# Side-chain replacements in a minibinder against a STAS domain protein

The target is a STAS domain-containing protein from an Anaerolineae bacterium: MTDPVPTIEVKRLERCDLFILHGRIDSSKAPEVEAAFKSVTDQGRFRFVLDMSDVAFVSSAFLRVLMTNHKLAKRFNRGNVYLAAMSPKIVDVLELAGILEMFQIFDSATDAVGAC

The starting binder has 93 residues: SRRRRRRRLRRMARAISRLVRALEAAIDNLTDEESFRRILRGMEFLSDLFYDFVRDVFDDPDDDYDDEEFNALLDDYFDLVDRVQALIAARSQ

Computed backbone of the complex, before any changes:
């Protein structure tokens, strides 16, 4: 049996933290996502790049975590939340929710990291 | 002023909460295509109001809006978003 692919991986980079997300990010996965953000913010780091190239679905639980950390990033250290490589379906969810325009959107995680 | 901004933000939050509940009720009572289109138009209006609210909270130089209230509103709002997504998906097959 191979190890499962984690919902979220965190890589510390020089100017930001890269969050690599996988699969269906439903409500059962929200604690994992929250914990990943907390592990970074507890160290006073507030620049996030989310690589969503392998994300098939997001639920309201994910959007809540995203917005909570977006607010925190705006509050401290001129932080930001950059979203990268979203499929059209995920873009539509953010648009339906009215929050798409709140974020800088990039075609690739490489471009988003370069903007940090 | 600071006090005036805080009162405006709380008024917006209450309006959002009322609209969330109204749209949830409309979804519960959905019977035909016309009512479905009304729900979508209502969601569009609500999402614009939600965007304005969040922008104003984020840009508040005094950072006065209570985090617990903000997060509670997000929970309610995004639960509605899930329901509207499901409704759209079901009708698109």
């Amino acid at each position: 049996m191979t190890d499962p692919v984690p919902t979220i991986e965190v890589k510390r980079l020089e100017r930001c933290d890269l969050f690599i997300l996988h699969g269906r990010i439903d409500s059962s996965k929200a604690p994992e996502v929250e914990a990943a953000f907390k592990s970074v913010t507890d160290q006073g780091r507030f620049r996030f790049v989310l690589d969503m190239s392998d994300v098939a679905f997001v639920s309201s639980a994910f959007l809540r975590v995203l917005m909570t950390n977006h607010k925190l990033a705006k509050r401290f250290n001129r932080g930001n939340v950059y979203l990268a490589a979203m499929s059209p379906k995920i873009v539509d969810v953010l648009e339906l929710a009215g929050i798409l325009e709140m974020f800088q959107i990039f075609d690739s995680a490489t471009d988003a990291v370069g903007a940090c | 002023s600071r006090r005036r901004r805080r009162r405006r933000l709380r008024r917006m939050a209450r309006a959002i909460s009322r609209l969330v509940r109204a749209l949830e009720a409309a979804i519960d009572n959905l019977t035909d295509e016309e009512s479905f289109r009304r729900i979508l138009r209502g969601m569009e209006f609500l999402s614009d109001l939600f965007y304005d609210f969040v922008r104003d909270v984020f840009d508040d130089p005094d950072d006065d809006y209570d985090d617990e209230e903000f997060n509670a509103l997000l929970d309610d709002y995004f639960d509605l978003v899930d329901r509207v997504q499901a409704l759209i998906a079901a009708r698109s097959q």

The site is largely helical, with a hydrophobic patch (the target's Leu63, Met67, Leu96, Ala97, Ile99 and Met102) beside a basic stretch (Arg64, Lys71, Lys74 and Arg75). The binder meets it with its second and third helices and the loop between them.

All structures and binding effects here are computed, so experiments might show otherwise. Each design is compared with the parent sequence, meaning the best so far, and every replacement is in the binder.

## Asn71→Ser

Asn71, in helix 3, hydrogen-bonds to target Thr68. Is the Asn71→Ser design predicted to bind more or less avidly than the parent sequence?

About equally, so the parent stays. Serine loses the bond and only grazes target Arg64, suggesting that this bond contributes little.

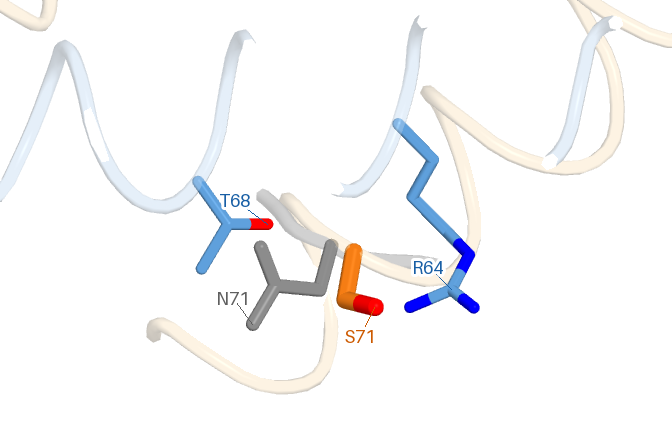
Asn71→Ser near target Arg64 and Thr68, with the old side chain gray, the new one orange and target residues blue. Dashes in these pictures mark polar contacts in a single prediction; the discussion ignores those that don't recur across predictions.

## Ser47→Ala, Asn71→Gln and Gln85→Ala

Ser47, in helix 2, brushes target Leu96, Ala97 and Gly98. Asn71 bonds to target Thr68, and Gln85 rests against target Val93 and Leu96. What do these replacements do to predicted affinity?

They raise it, and all three enter the parent sequence. Ala47 stays in light contact, Gln71 keeps the bond, Ala85 just reaches Leu96, and binder Asp79 gains a hydrogen bond to target Ser60. Alanine may stabilize the helices, but no single replacement can be credited.

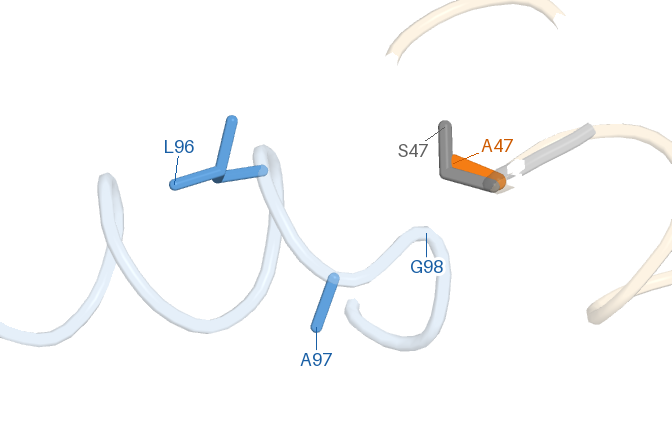
Ser47→Ala beside target Leu96, Ala97 and Gly98.

## Leu74→Val

Leu74, in helix 3, lies against target Arg64. Is the Leu74→Val design predicted to bind more strongly?

No, it appears to bind much more weakly and is dropped. Valine touches target Arg64 and Met67, while Met67 trades binder Phe58 for Val54. Valine's poorer fit to a helix may be responsible.

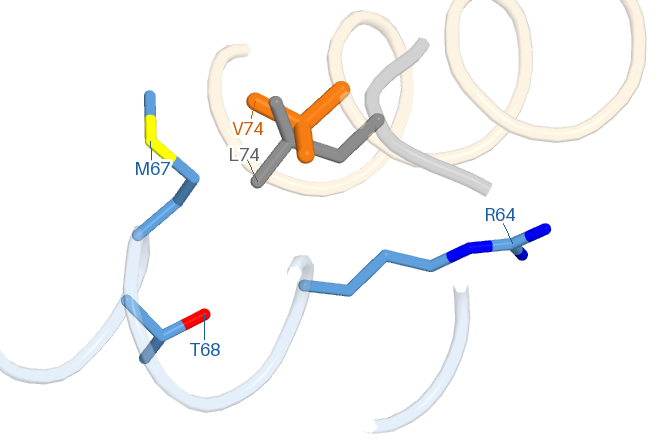
Leu74→Val with target Arg64, Met67 and Thr68.

## Val54→Tyr, Phe58→Trp and Phe78→Val

In helix 2, Val54 touches target Met102, and Phe58 meets target Met67, His70, Lys71 and Lys74. Phe78, in helix 3, spans target Ser60, Leu63, Arg64, Met67, Ala97 and Ile99. What's the verdict on replacing all three?

Unfavorable, with far weaker predicted binding. Tyr54 adds hydrogen bonds to His70 and the target backbone, but Trp58 keeps only His70 and Lys74, and Val78 only Ser60 and Leu63. Lost hydrophobic packing plausibly outweighs the new bonds.

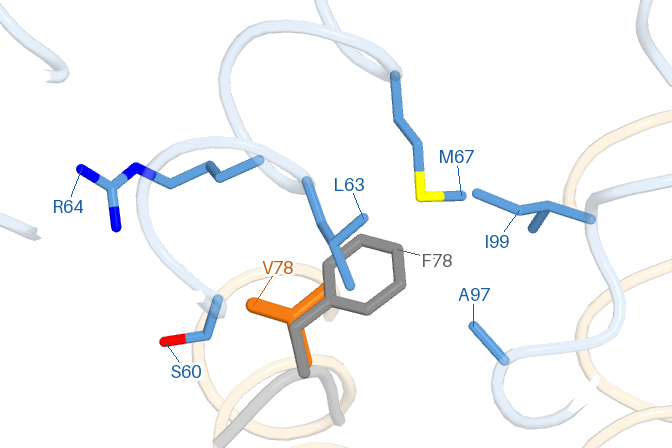
Phe78→Val among target Ser60, Leu63, Arg64, Met67, Ala97 and Ile99.

## Met43→Gln

Met43, in helix 2, scarcely reaches target Leu96. Is the modelled interaction likely to be reinforced by Met43→Gln?

Yes, likely reinforced, and Gln43 joins the parent sequence. It settles against Leu96 and hydrogen-bonds to that residue's backbone. Its amide probably satisfies an exposed backbone group in a way methionine cannot.

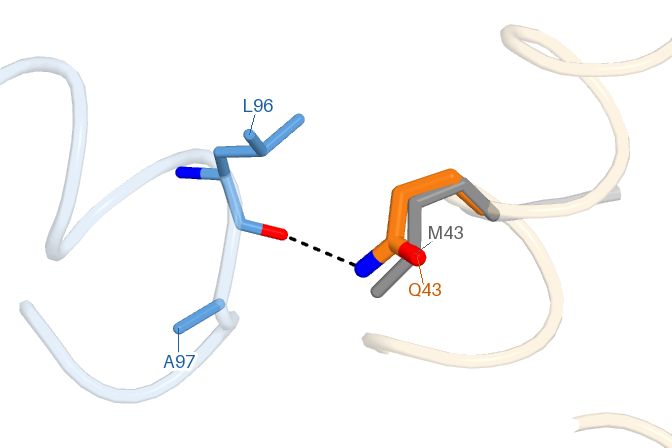
Met43→Gln next to target Leu96 and Ala97.

## Val57→Glu

Val57, in helix 2, leans on target Lys71. Should Val57→Glu be avoided?

Yes, predicted binding drops. Glutamate forms a salt bridge with Lys71, but binder Asp63 loses its bridges to target Lys71 and Arg75. The new acid may merely compete for a lysine that already has partners.

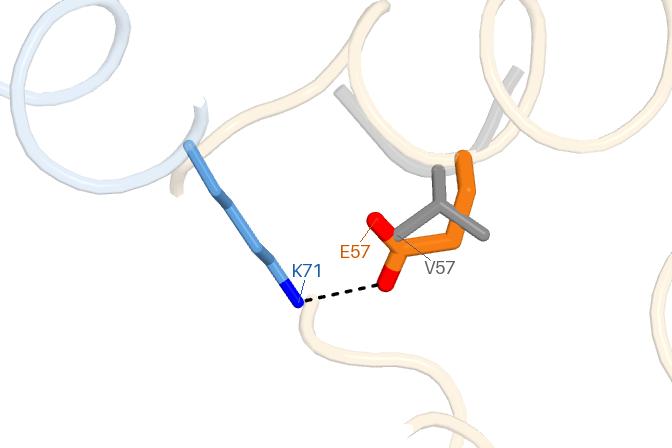
Val57→Glu beside target Lys71.

## Ala47→Ser and Asp63→Asn

Ala47 skims target Leu96, Ala97 and Gly98, while Asp63, in the loop, forms salt bridges with target Lys71 and Arg75. Is this design expected to bind more or less avidly?

Less avidly. Ser47 makes the same faint contacts, and neutral Asn63 only rests on Arg75. Either the lost charge or serine's lower helix preference could account for the decline.

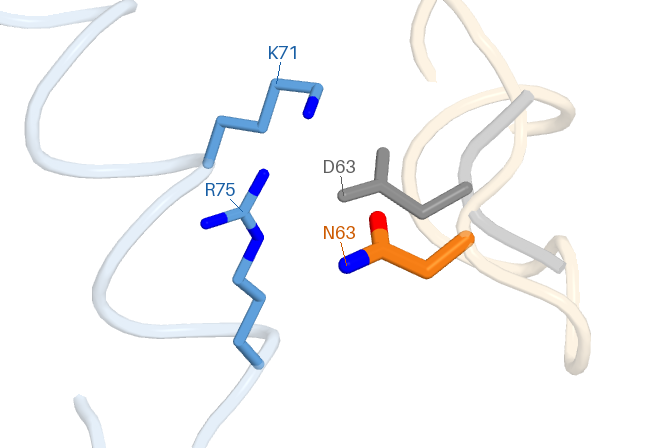
Asp63→Asn facing target Lys71 and Arg75.

## Arg55→Trp and Phe58→Leu

Arg55, in helix 2, grazes target Met102, and Phe58 covers target Met67, His70, Lys71 and Lys74. What does this pair do to computed affinity?

It reduces it. Trp55 only brushes Lys74, and Leu58 keeps the lysines but gives up Met67 and His70. The aromatic ring probably fills this surface better, though its effect is not isolated.

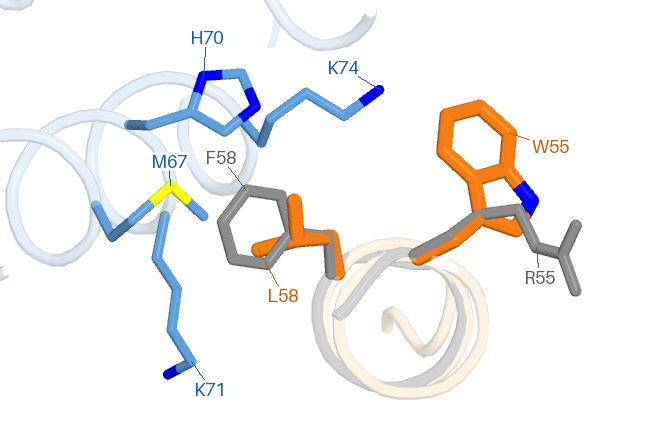
Phe58→Leu and Arg55→Trp with target Met67, His70, Lys71 and Lys74.

## Gln43→Phe, Phe78→Asn and Asp82→Ser

Gln43 bonds to the backbone of target Leu96, Phe78 fills the hydrophobic patch, and Asp82, in helix 3, hydrogen-bonds to the side chain and backbone of target Ser60. Is this design predicted to bind more strongly?

No, it appears far weaker. No reliable bound arrangement emerges, so new contacts cannot be read. Each replacement removes a group the interface uses, and any could contribute.

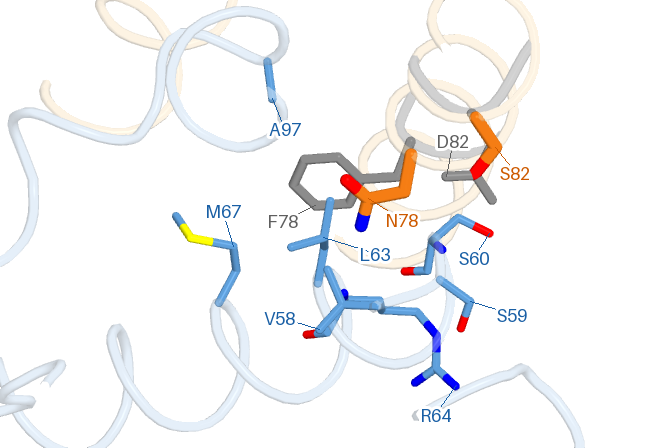
Phe78→Asn and Asp82→Ser laid onto the parent's pose, near target Ser60, Leu63, Arg64, Met67 and Ala97.

## Arg55→Lys and Asp82→Glu

Arg55 has only a glancing contact with target Met102, while Asp82 bonds to target Ser60. What's the verdict on these replacements?

Favorable: predicted binding improves, and both pass into the parent sequence. Lys55 and Glu82 keep the same charges and contacts, so the contacts do not explain the gain. Glutamate's greater helix preference is one possibility.

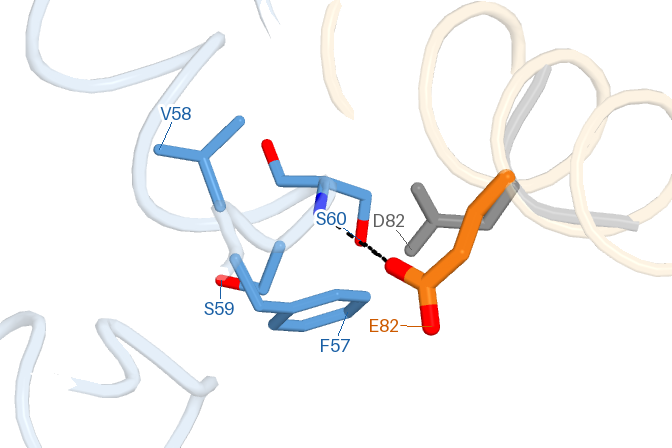
Asp82→Glu beside target Phe57, Val58, Ser59 and Ser60.

## Val54→Tyr and Asp63→Glu

Val54 sits against target Met102, and Asp63 pairs with target Lys71 and Arg75. Is this combination likely to reinforce the modelled interaction?

No, it likely undermines it. Tyr54 hydrogen-bonds to target His70 and the backbone of Met67 and Lys71, but binder Phe58 loses all three of those residues. Glu63 finds no stable partner. Tyrosine seems to crowd out its neighbor.

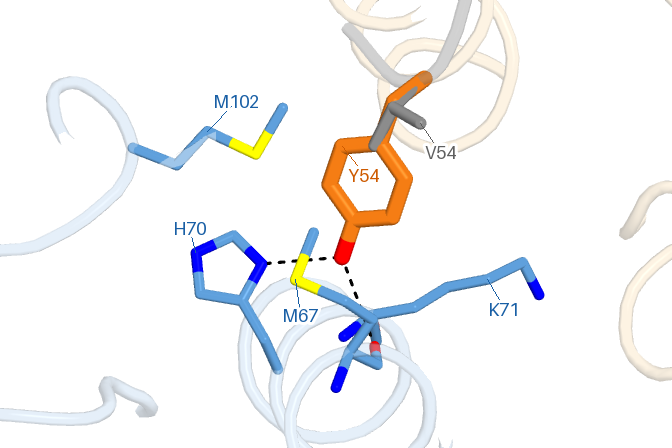
Val54→Tyr among target Met67, His70, Lys71 and Met102.

## Tyr51→Ser and Asp63→Glu

Tyr51, in helix 2, rests on target Met102, and Asp63 bridges to target Lys71 and Arg75. Should this pair be avoided?

Not necessarily; it is predicted to be neutral, and the parent stays. Ser51 hydrogen-bonds to target Glu101 and the Gly98 backbone, and binder Lys55 gains a salt bridge to Glu101. Glu63 again has no lasting contact, so gains and losses may cancel.

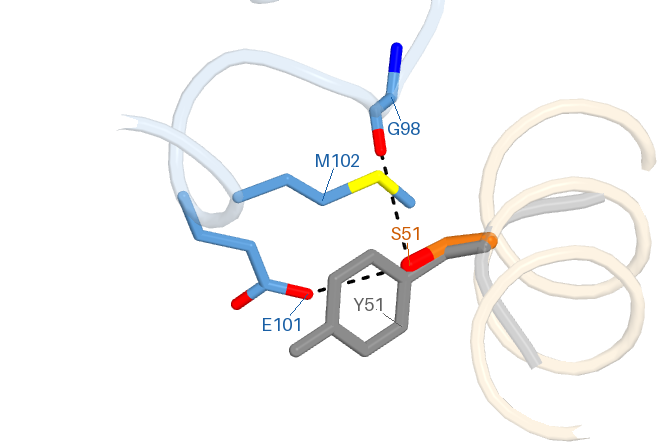
Tyr51→Ser near target Gly98, Glu101 and Met102.

## Tyr77→Asp

Tyr77, in helix 3, lies on target Ala97 and hydrogen-bonds to its backbone. Is the Tyr77→Asp design expected to bind more or less avidly?

Far less avidly, with no trustworthy placement on the target. Aspartate is probably too short for the bond, and it brings charge to a hydrophobic surface.

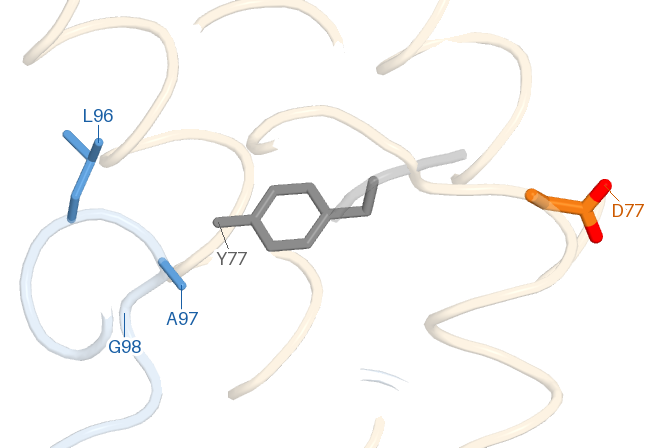
Tyr77→Asp laid onto the parent's pose, by target Leu96, Ala97 and Gly98.

## Ala47→Tyr, Leu74→Glu and Tyr77→Leu

Ala47 brushes target residues Leu96 to Gly98, Leu74 meets target Arg64, and Tyr77 bonds to target Ala97. What do these replacements do to predicted affinity?

They reduce it sharply, and the complex cannot be modelled with confidence. Crowding at 47, charge at 74 and the missing hydroxyl at 77 are all plausible causes.

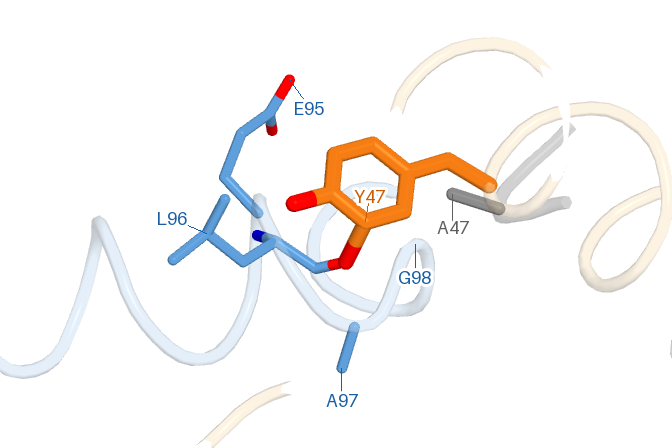
Ala47→Tyr near target Glu95, Leu96, Ala97 and Gly98.

## Ala47→Leu and Asp63→Glu

Ala47 lightly touches target residues Leu96 to Gly98, and Asp63 pairs with target Lys71 and Arg75. Is this design predicted to bind more strongly?

No, it appears much weaker. Leu47 presses on Gly98, and Glu63 bridges only to Arg75. Binder Gln43 and Phe50 lose their packing against target Leu96 and Ile99, and binder Gln71 loses its hydrogen bond. Since Glu63 also occurs in a neutral design, leucine's bulk is the likelier cause.

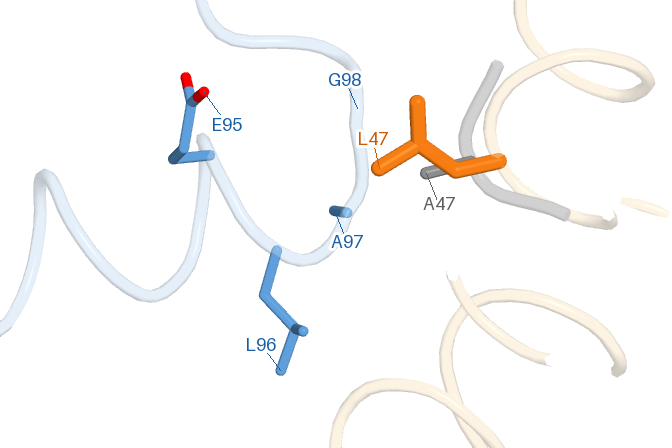
Ala47→Leu beside target Glu95, Leu96, Ala97 and Gly98.

## Phe78→Asn

Phe78 reaches across target Ser60, Leu63, Arg64, Met67, Ala97 and Ile99. What's the verdict on Phe78→Asn alone?

Unfavorable, with far weaker predicted binding and no dependable bound structure. A small polar amide presumably cannot fill this hydrophobic site, which also fits the earlier designs with valine or asparagine here.

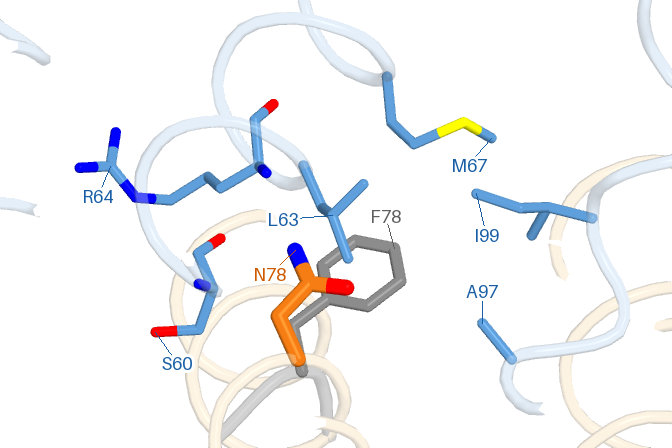
Phe78→Asn laid onto the parent's pose, among target Ser60, Leu63, Arg64, Met67, Ala97 and Ile99.

## Asp60→Lys

Asp60, in the binder's loop, has no persistent target contact. Is Asp60→Lys likely to reinforce the modelled interaction?

No, it likely leaves it as is, and the parent stays. Lys60 is also unengaged. Binder Pro61 now touches target Lys74 and Arg75, while Asp63 loses its salt bridges, suggesting that the loop can trade contacts cheaply.

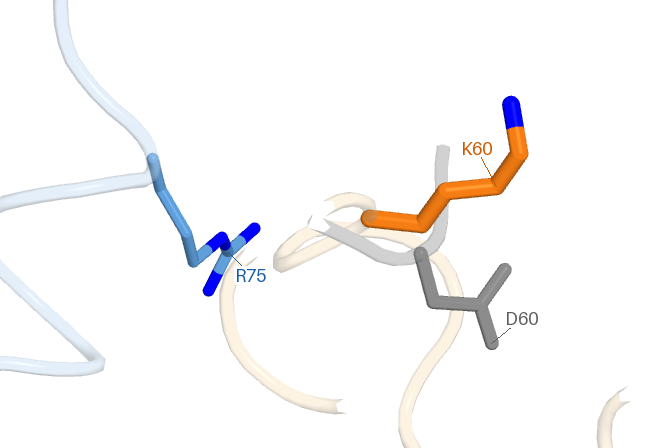
Asp60→Lys near target Arg75.

## Glu82→Leu

Glu82 hydrogen-bonds to the side chain and backbone of target Ser60. Should Glu82→Leu be avoided?

Not necessarily; predicted binding is about the same, and the parent keeps Glu82. Leucine lies against target Ser59, Ser60 and Val93. This packing may offset the lost hydrogen bonds and several contacts lost elsewhere.

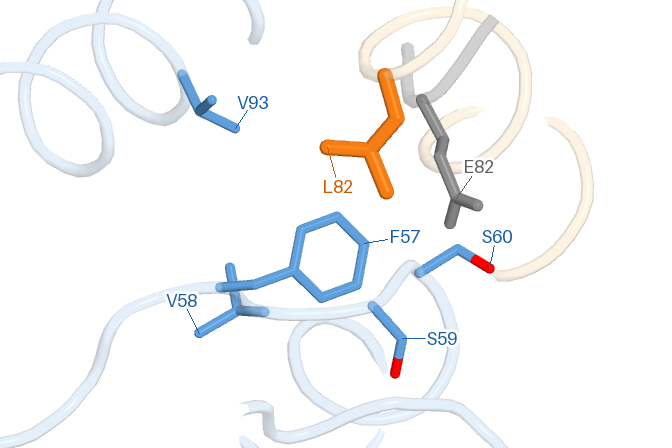
Glu82→Leu with target Phe57, Val58, Ser59, Ser60 and Val93.

## Leu74→Val in the current parent sequence

Leu74 still rests on target Arg64. With Gln43, Lys55 and Glu82 now present, is the Leu74→Val design expected to bind more or less avidly?

Less avidly again, though by a smaller margin. Valine touches target Arg64 and Met67, and binder Asp67 gains a salt bridge to target Arg75. The contacts do not explain the loss, but weaker helix formation would fit both valine designs.

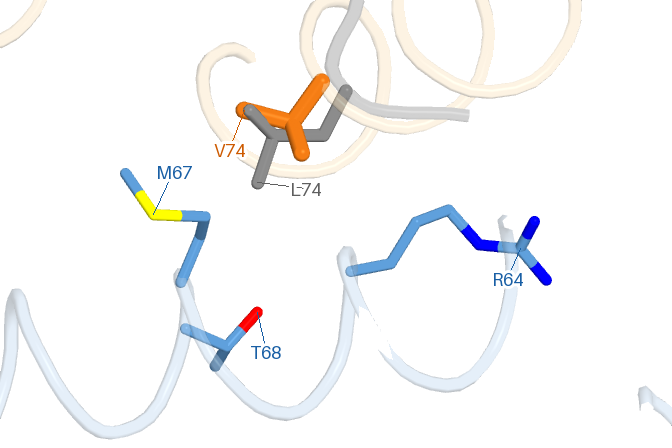
Leu74→Val beside target Arg64, Met67 and Thr68.

## The best design and what the target wants

The best design carries Met43→Gln, Ser47→Ala, Arg55→Lys, Asn71→Gln, Asp82→Glu and Gln85→Ala. It has a confidently modelled interface and is predicted to bind far better than the starting binder.

Its sequence is: SRRRRRRRLRRMARAISRLVRALEAAIDNLTDEESFRRILRGQEFLADLFYDFVKDVFDDPDDDYDDEEFQALLDDYFDLVERVAALIAARSQ

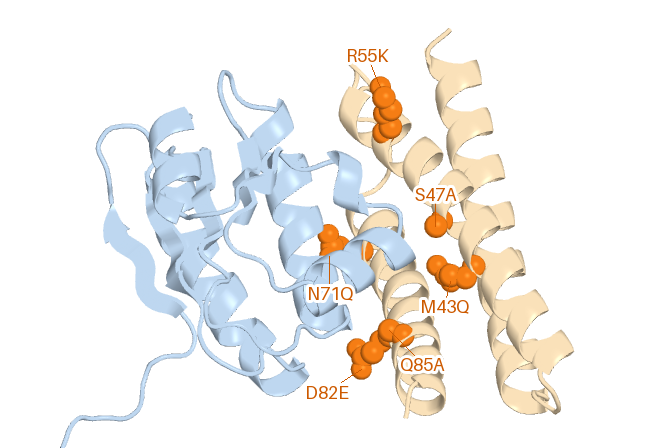
The final complex, with the target pale blue, the binder pale orange and side chains that differ from the start as orange spheres.

The predictions favor a binder anchored by Phe78 in the target's hydrophobic patch, with Tyr77 and Gln43 bonding to the backbone of target Ala97 and Leu96. They prefer leucine to valine at binder position 74. Designs with several replacements also point to a small residue at 47 and a compact Val54 that leaves room for Phe58.

Acidic binder residues complement target Arg64, Lys71 and Arg75, although the loop's salt bridges appear exchangeable. Binder positions 60, 71 and 82 tolerate some variety, with 82 accepting either hydrogen bonding or hydrophobic packing.

The predictions disfavor small or polar replacements for the binder's aromatics at 77 and 78, bulk at 47 or 54, and an extra acid at 57. A new contact is a poor guide when it displaces an existing one.